Mutating a nanobody against a putative pre-16S rRNA nuclease

The target is a bacterial putative pre-16S rRNA nuclease: MGDLGRVMALDVGDARIGVAFSDPLRVIASPHGVVKAAPRAVALAELKRMAAEREAVLVVAGLPLESSGDEGPQAAKVRAFMEEFSREIPLPVVLQDERLTTVSAERVLISANMRRENRRGVVDKVAAAHILQAWLDRAASRRAAAE

The starting binder is this nanobody, numbered sequentially along its chain: EVQLVESGGGLVQAGDSLRLSCTASGRTSGIVAAAWFRQAPGKEREFVSVIIRSANFPDYADSVRGRFSISADSAKNTVYLQMNSLKPEDTAVYYCAVDTSRIIESWDAPSQYDHWGQGTQVTVSS

Co-folded model of the target and the binder:
């Protein structure tokens, strides 16, 4: 099984963006870092640098839809950010419906178990890793079925 | 500005295999995903398979999963659909489609794709 290339994942928030990367074989998702969301141009430049440094081939971003499936204010902000991202960074972007993952519940549990000052950055990058791990697990299952 | 040409269709018997090809020309550097859709007479165009090229990430409609496989050859700007164990219900015009927008939300929806081929007929007799 050859090198498939790293997948980058983003948990886009108002103040901060959590970042995770997979290994090149797309087995394990790991938290990587946190980027300040503003100014947007600075955030995009930093994300571009991270993606290039790790040689990412795909970006997965969590889309926090309402429980009904409707796009609420938060999902709309994430979509707008990822649209600008896609104009600046030449990588395909998959918007992952967060209702198909456990990431929302895990954010709550992680936040409840951490000290206040540590919570902000750690929650964001761990959430990005959970989004990514769920996506990697589904992708591996689909690849095996196609063979 | 992107043009797609499908080939490989034909008349076969149930249980046979076919391999469809979709070759892209024009401004192909922006293509991020390629998909196959099919349309039987009197029916809506339905999703068959997709591949996100840079990520080598395939997906399939449930009706073809395990029988069809999608692959890409970037050097030839060509996407293939290997169709095994064909059934009469696979009879349709098969369309190649590509997405150049870089944001992928509903890869099983025709609205995701901004360029389409003319189609190639696949007929499976019983």

All structures and binding effects here are computed predictions; none is a measurement.

1. Does mutating asparagine 56 to phenylalanine and glutamate 105 to aspartate weaken or strengthen the binder's association with the target? It greatly weakens the predicted association. Originally, Asn56 in CDR2 grazes target Arg26, while Glu105 in CDR3 forms a salt bridge with target Arg79 and rests against Leu95. The candidate has no reliable pose, so contacts cannot show which mutation is responsible.

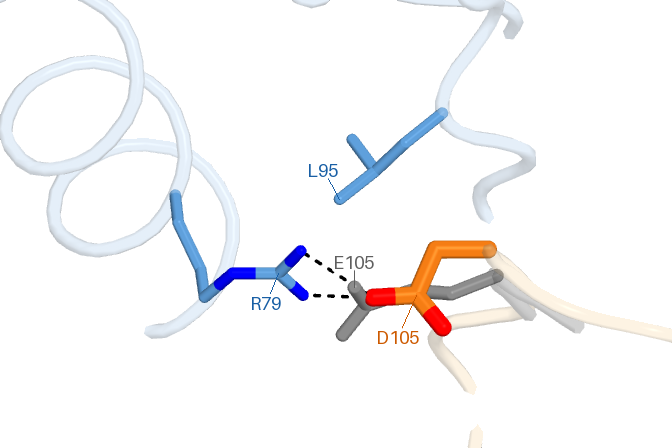
Glutamate 105 (old side chain, gray) to aspartate (new, orange), with target Arg79 and Leu95 (blue). In every panel, a dashed line is a polar contact in that particular model; the text counts only contacts that most of the models share.

2. Do asparagine 56 to glutamate and arginine 102 to lysine make this binder stickier? No, it is predicted to be far less sticky. Arg102 in CDR3 lies against target Pro90 and hydrogen-bonds to the backbones of Ser86 and Val93. No dependable pose remains, and either mutation could be the cause.

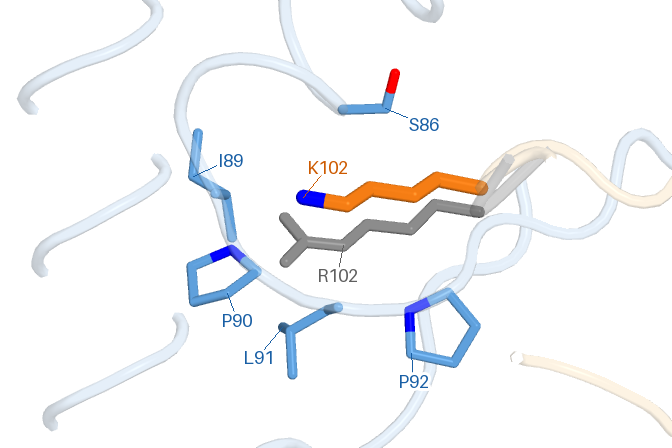
Arginine 102 to lysine, near target Ser86 and Pro90.

3. What is the call on aspartate 99 to serine with glutamate 105 to aspartate: keep, cut or indifferent? Keep; predicted binding improves greatly, making this the running best. Asp105 preserves the contacts with target Arg79 and Leu95, and position 99 has no lasting contact before or after. Elsewhere, the binder gains packing against target Leu58 and Ser86, and its Arg65 replaces Phe57 against target Arg142. Neither mutation can be credited alone.

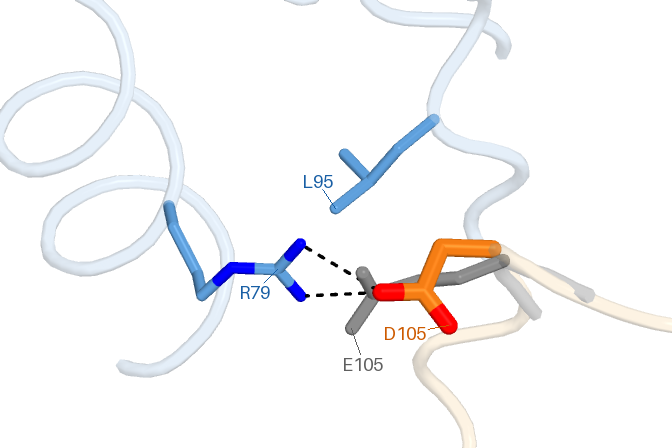
Glutamate 105 to aspartate, beside target Arg79 and Leu95.

4. Do alanine 34 to threonine and proline 110 to leucine weaken or strengthen the association? They strengthen it in the model, and both join the running best. Neither site, in CDR1 and CDR3 respectively, steadily touches the target, so the effect is probably indirect. Binder Ile104 gains packing on target Val93 and Val94, while some contact with target Leu58 and Ala139 is lost.

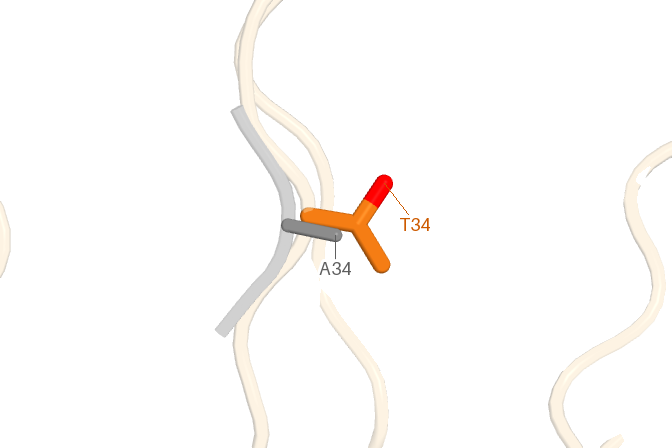
Alanine 34 to threonine, with no target residue close enough to draw.

5. Is the binder stickier with isoleucine 103 to valine and tryptophan 107 to tyrosine? No, it is predicted to be about equally sticky, and the running best stands. In CDR3, Val103 keeps target Glu83 and Leu95 but loses Met82, Ser86 and Val93, and Tyr107 gives up the tryptophan's contact with target Val94. The contacts do not explain why this costs so little.

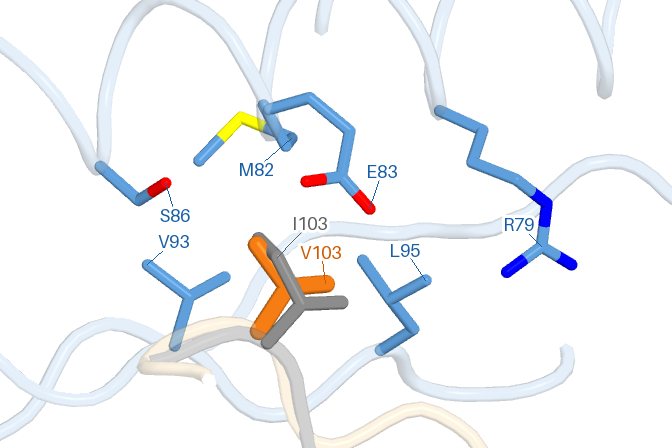
Isoleucine 103 to valine, among target Met82, Glu83, Ser86, Val93 and Leu95.

6. Keep, cut or indifferent for serine 54 to aspartate with arginine 102 to lysine? Cut; computed binding is much worse. Lys102 retains backbone pairing with target Val93 but loses the Ser86 hydrogen bond and Pro90 contact, and binder Ile104 loses its packing. Asp54 in CDR2, like the serine, only brushes target Val57, a nonpolar neighbor that may suit a charge poorly.

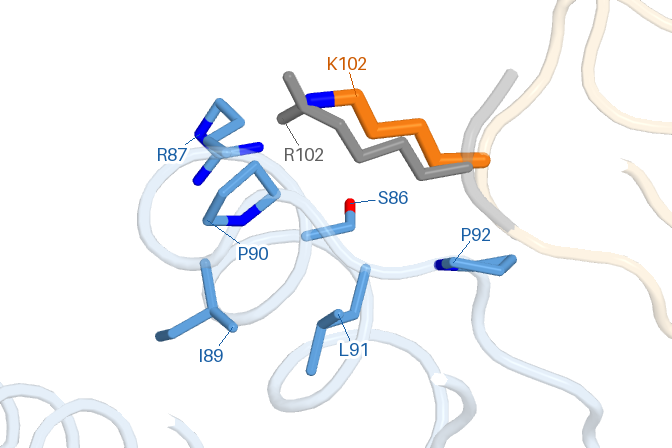
Arginine 102 to lysine, with target Ser86, Arg87 and Pro90.

7. Does asparagine 56 to arginine weaken or strengthen the association? It is predicted to weaken it. Asn56 only skims target Leu4 and Arg26, whereas Arg56 hydrogen-bonds to the Leu4 backbone. However, binder Ile104 loses its packing against target Val93, suggesting that the longer side chain disturbs the fit elsewhere.

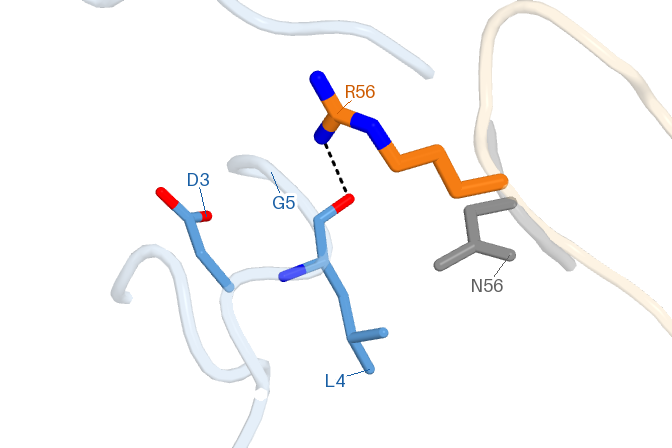
Asparagine 56 to arginine, beside target Asp3, Leu4 and Gly5.

8. Do asparagine 56 to glutamine and isoleucine 104 to leucine make the binder stickier? No, less sticky in the model. Gln56 merely grazes target Arg26. Leu104 keeps the backbone bond to target Val93 but loses that to Leu95, along with packing on Val93 and Val94. Isoleucine's beta-branching favors a strand shape, which may matter more than the contacts gained elsewhere.

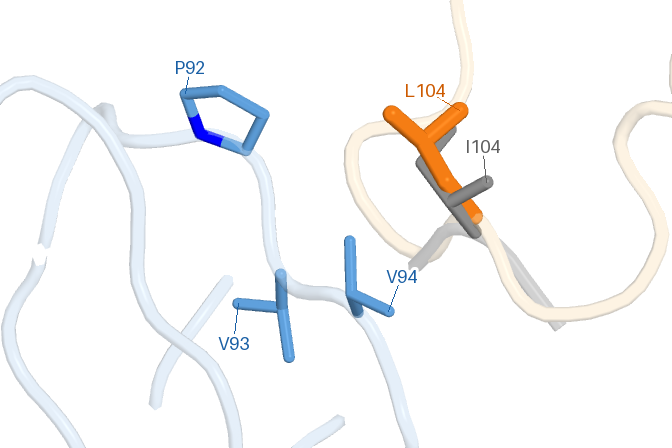
Isoleucine 104 to leucine, alongside target Pro92, Val93 and Val94.

9. What is the call on proline 58 to threonine: keep, cut or indifferent? Keep; predicted binding improves, and this becomes the running best. Neither residue at this CDR2 position steadily contacts the target, but binder Asn56 now nestles against target Asp3 and hydrogen-bonds to the backbones of Asp3 and Leu4. Removing proline's rigid ring may let the loop settle there.

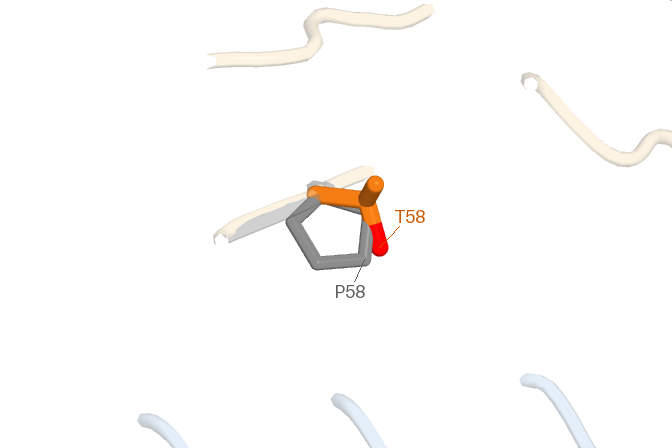
Proline 58 to threonine, with no target residue near enough to show.

10. Do isoleucine 103 to asparagine and tryptophan 107 to glutamate weaken or strengthen the association? They sharply weaken the computed association. Asn103 trades broad packing across the target's helix and strand for hydrogen bonds to Ser86 and the Met82 backbone, while Glu107 loses contact with target Val94. Polar groups probably compensate poorly for lost hydrophobic burial here.

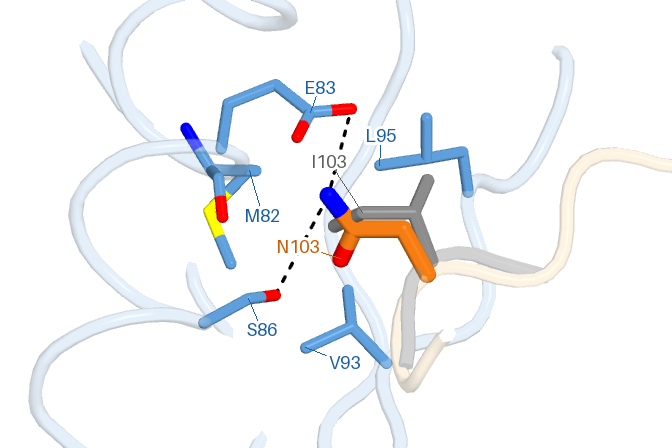
Isoleucine 103 to asparagine, among target Met82, Ser86, Val93 and Leu95.

11. Do arginine 102 to lysine and aspartate 114 to glutamate make the binder stickier? No, it is expected to be less sticky. Position 114 in CDR3 makes no stable contact either way, while Lys102 again loses the hydrogen bond to target Ser86 and the packing on Pro90. This suggests that arginine's broad guanidinium group matters, though the mutation is not isolated.

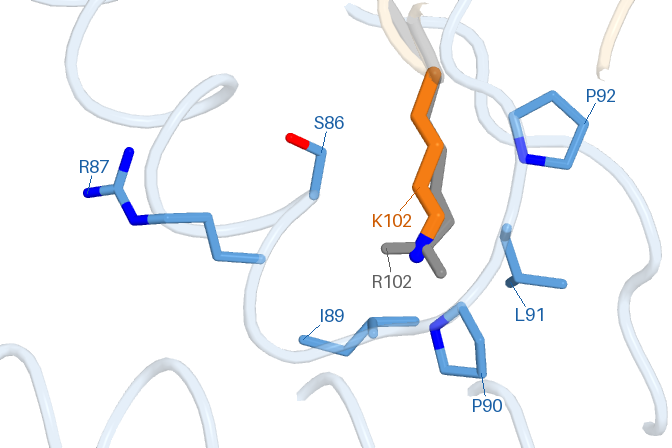
Arginine 102 to lysine, next to target Ser86, Ile89 and Pro90.

12. Keep, cut or indifferent for alanine 55 to tryptophan with arginine 102 to leucine? Cut; predicted binding worsens greatly, leaving no credible pose. Ala55 in CDR2 fits against target Leu58 and bonds through its backbone to target Arg26. Tryptophan may be too bulky there, and leucine's side chain cannot replace arginine's hydrogen bond to target Ser86.

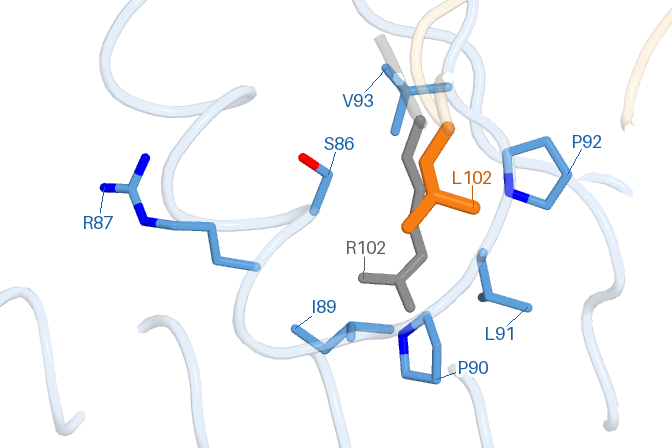
Arginine 102 to leucine, near target Ser86, Pro90 and Val93.

13. Do serine 54 to tyrosine and arginine 102 to lysine weaken or strengthen the association? They weaken it severely in the model, and the binder's placement becomes uncertain. Ser54 lightly touches target Val57 and Pro92, where a large ring might crowd the interface, adding to any cost of replacing binder Arg102.

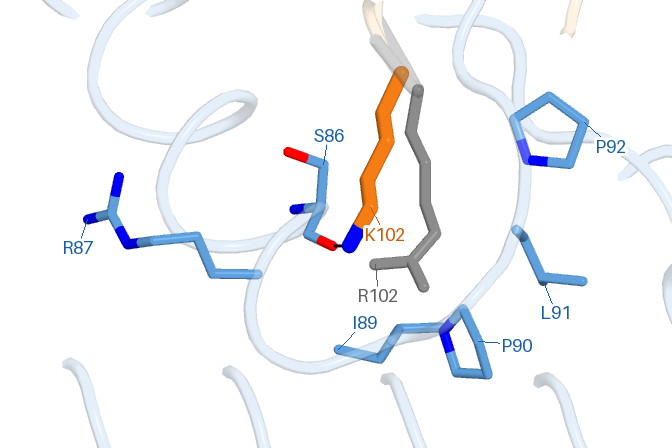
Arginine 102 to lysine, with target Ser86, Pro90 and Pro92.

14. Is the binder stickier with aspartate 59 to glycine and arginine 102 to isoleucine? No, it is predicted to be far less sticky, with no trustworthy pose. The mutations remove both the CDR2 carboxylate that pairs with target Arg142 and the side chain that hydrogen-bonds to target Ser86. Either loss could contribute.

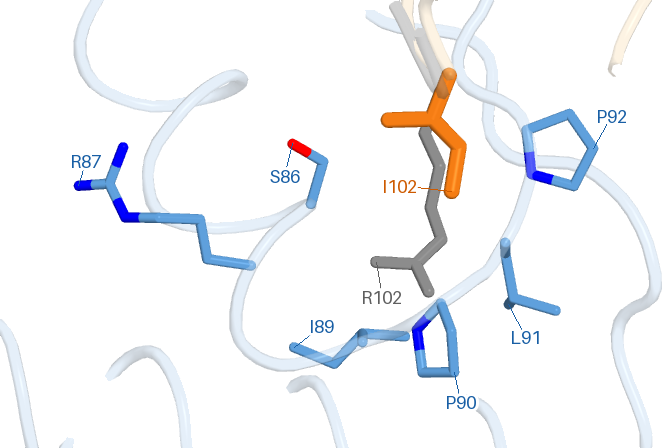
Arginine 102 to isoleucine, beside target Ser86 and Pro90.

15. What is the call on aspartate 59 to tryptophan: keep, cut or indifferent? Cut; computed binding worsens. Trp59 lies against target Arg138, Ala139 and Arg142 but forfeits the salt bridge to Arg142. Binder Asp62 picks up that pairing, yet Asn56 loses its hold on target Asp3. The added packing apparently cannot offset these losses.

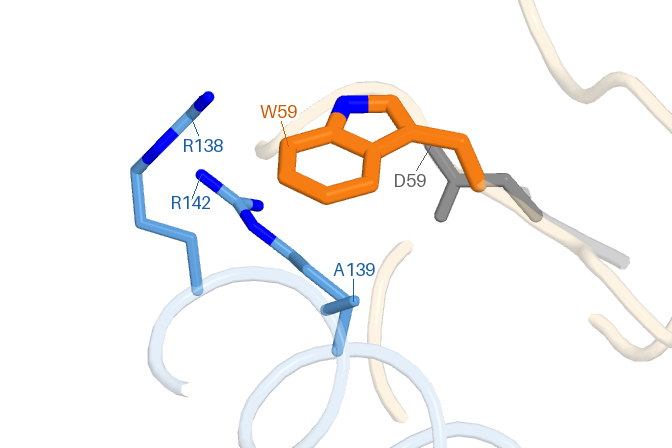
Aspartate 59 to tryptophan, with target Arg138, Ala139 and Arg142.

16. Does aspartate 105 to threonine weaken or strengthen the association? It does neither appreciably in the prediction, so Asp105 stays. A hydrogen bond replaces the salt bridge to target Arg79, and binder Asp62 gains a salt bridge to target Arg142. The charge at 105 may be dispensable, or its loss may be compensated.

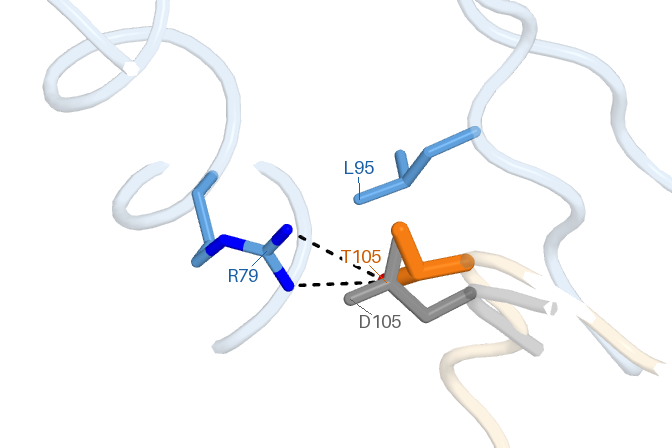
Aspartate 105 to threonine, beside target Arg79 and Leu95.

17. Does isoleucine 52 to arginine make this binder stickier? No, far less sticky in the model, which finds no convincing pose. Ile52 in CDR2 sits against target Pro92, and a long, charged side chain probably fits that nonpolar surface badly.

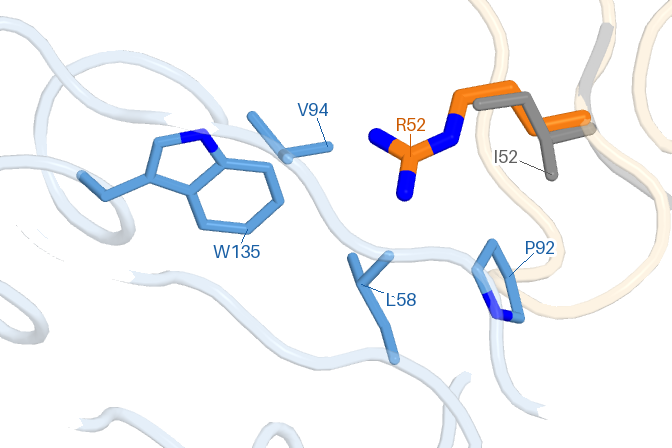
Isoleucine 52 to arginine, laid onto the earlier design's pose, with target Leu58, Pro92, Val94 and Trp135.

The best design overall, predicted to bind far better than the start, carries alanine 34 to threonine, proline 58 to threonine, aspartate 99 to serine, glutamate 105 to aspartate and proline 110 to leucine: EVQLVESGGGLVQAGDSLRLSCTASGRTSGIVATAWFRQAPGKEREFVSVIIRSANFTDYADSVRGRFSISADSAKNTVYLQMNSLKPEDTAVYYCAVSTSRIIDSWDALSQYDHWGQGTQVTVSS

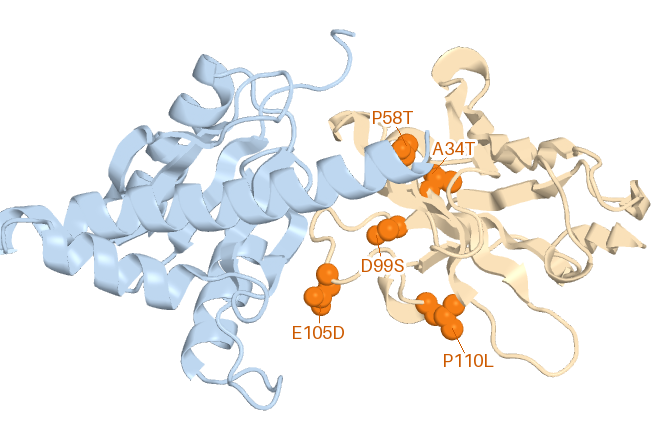
The whole final complex, target pale blue and binder pale orange, with side chains that differ from the start as orange spheres.

What does this target want from a binder? The predictions favor a CDR3 that pairs backbone to backbone with the target strand from Val93 to Leu95. They favor arginine at binder position 102 to reach target Ser86 and Pro90, a hydrophobic side chain at 103, isoleucine at 104 and an aromatic at 107, although all these were tested only in paired mutations. At 105, aspartate or threonine can engage target Arg79.

In CDR2, they favor Ile52 against target Pro92, Asn56 against target Asp3 and Leu4, Asp59 opposite target Arg142, and probably small residues at 54 and 55. Positions without direct contact also matter, as threonine at 58 shows. The predictions argue against charge on the hydrophobic contacts and against enlarging binder positions 54 to 56 or 59, even when a bigger side chain adds contacts.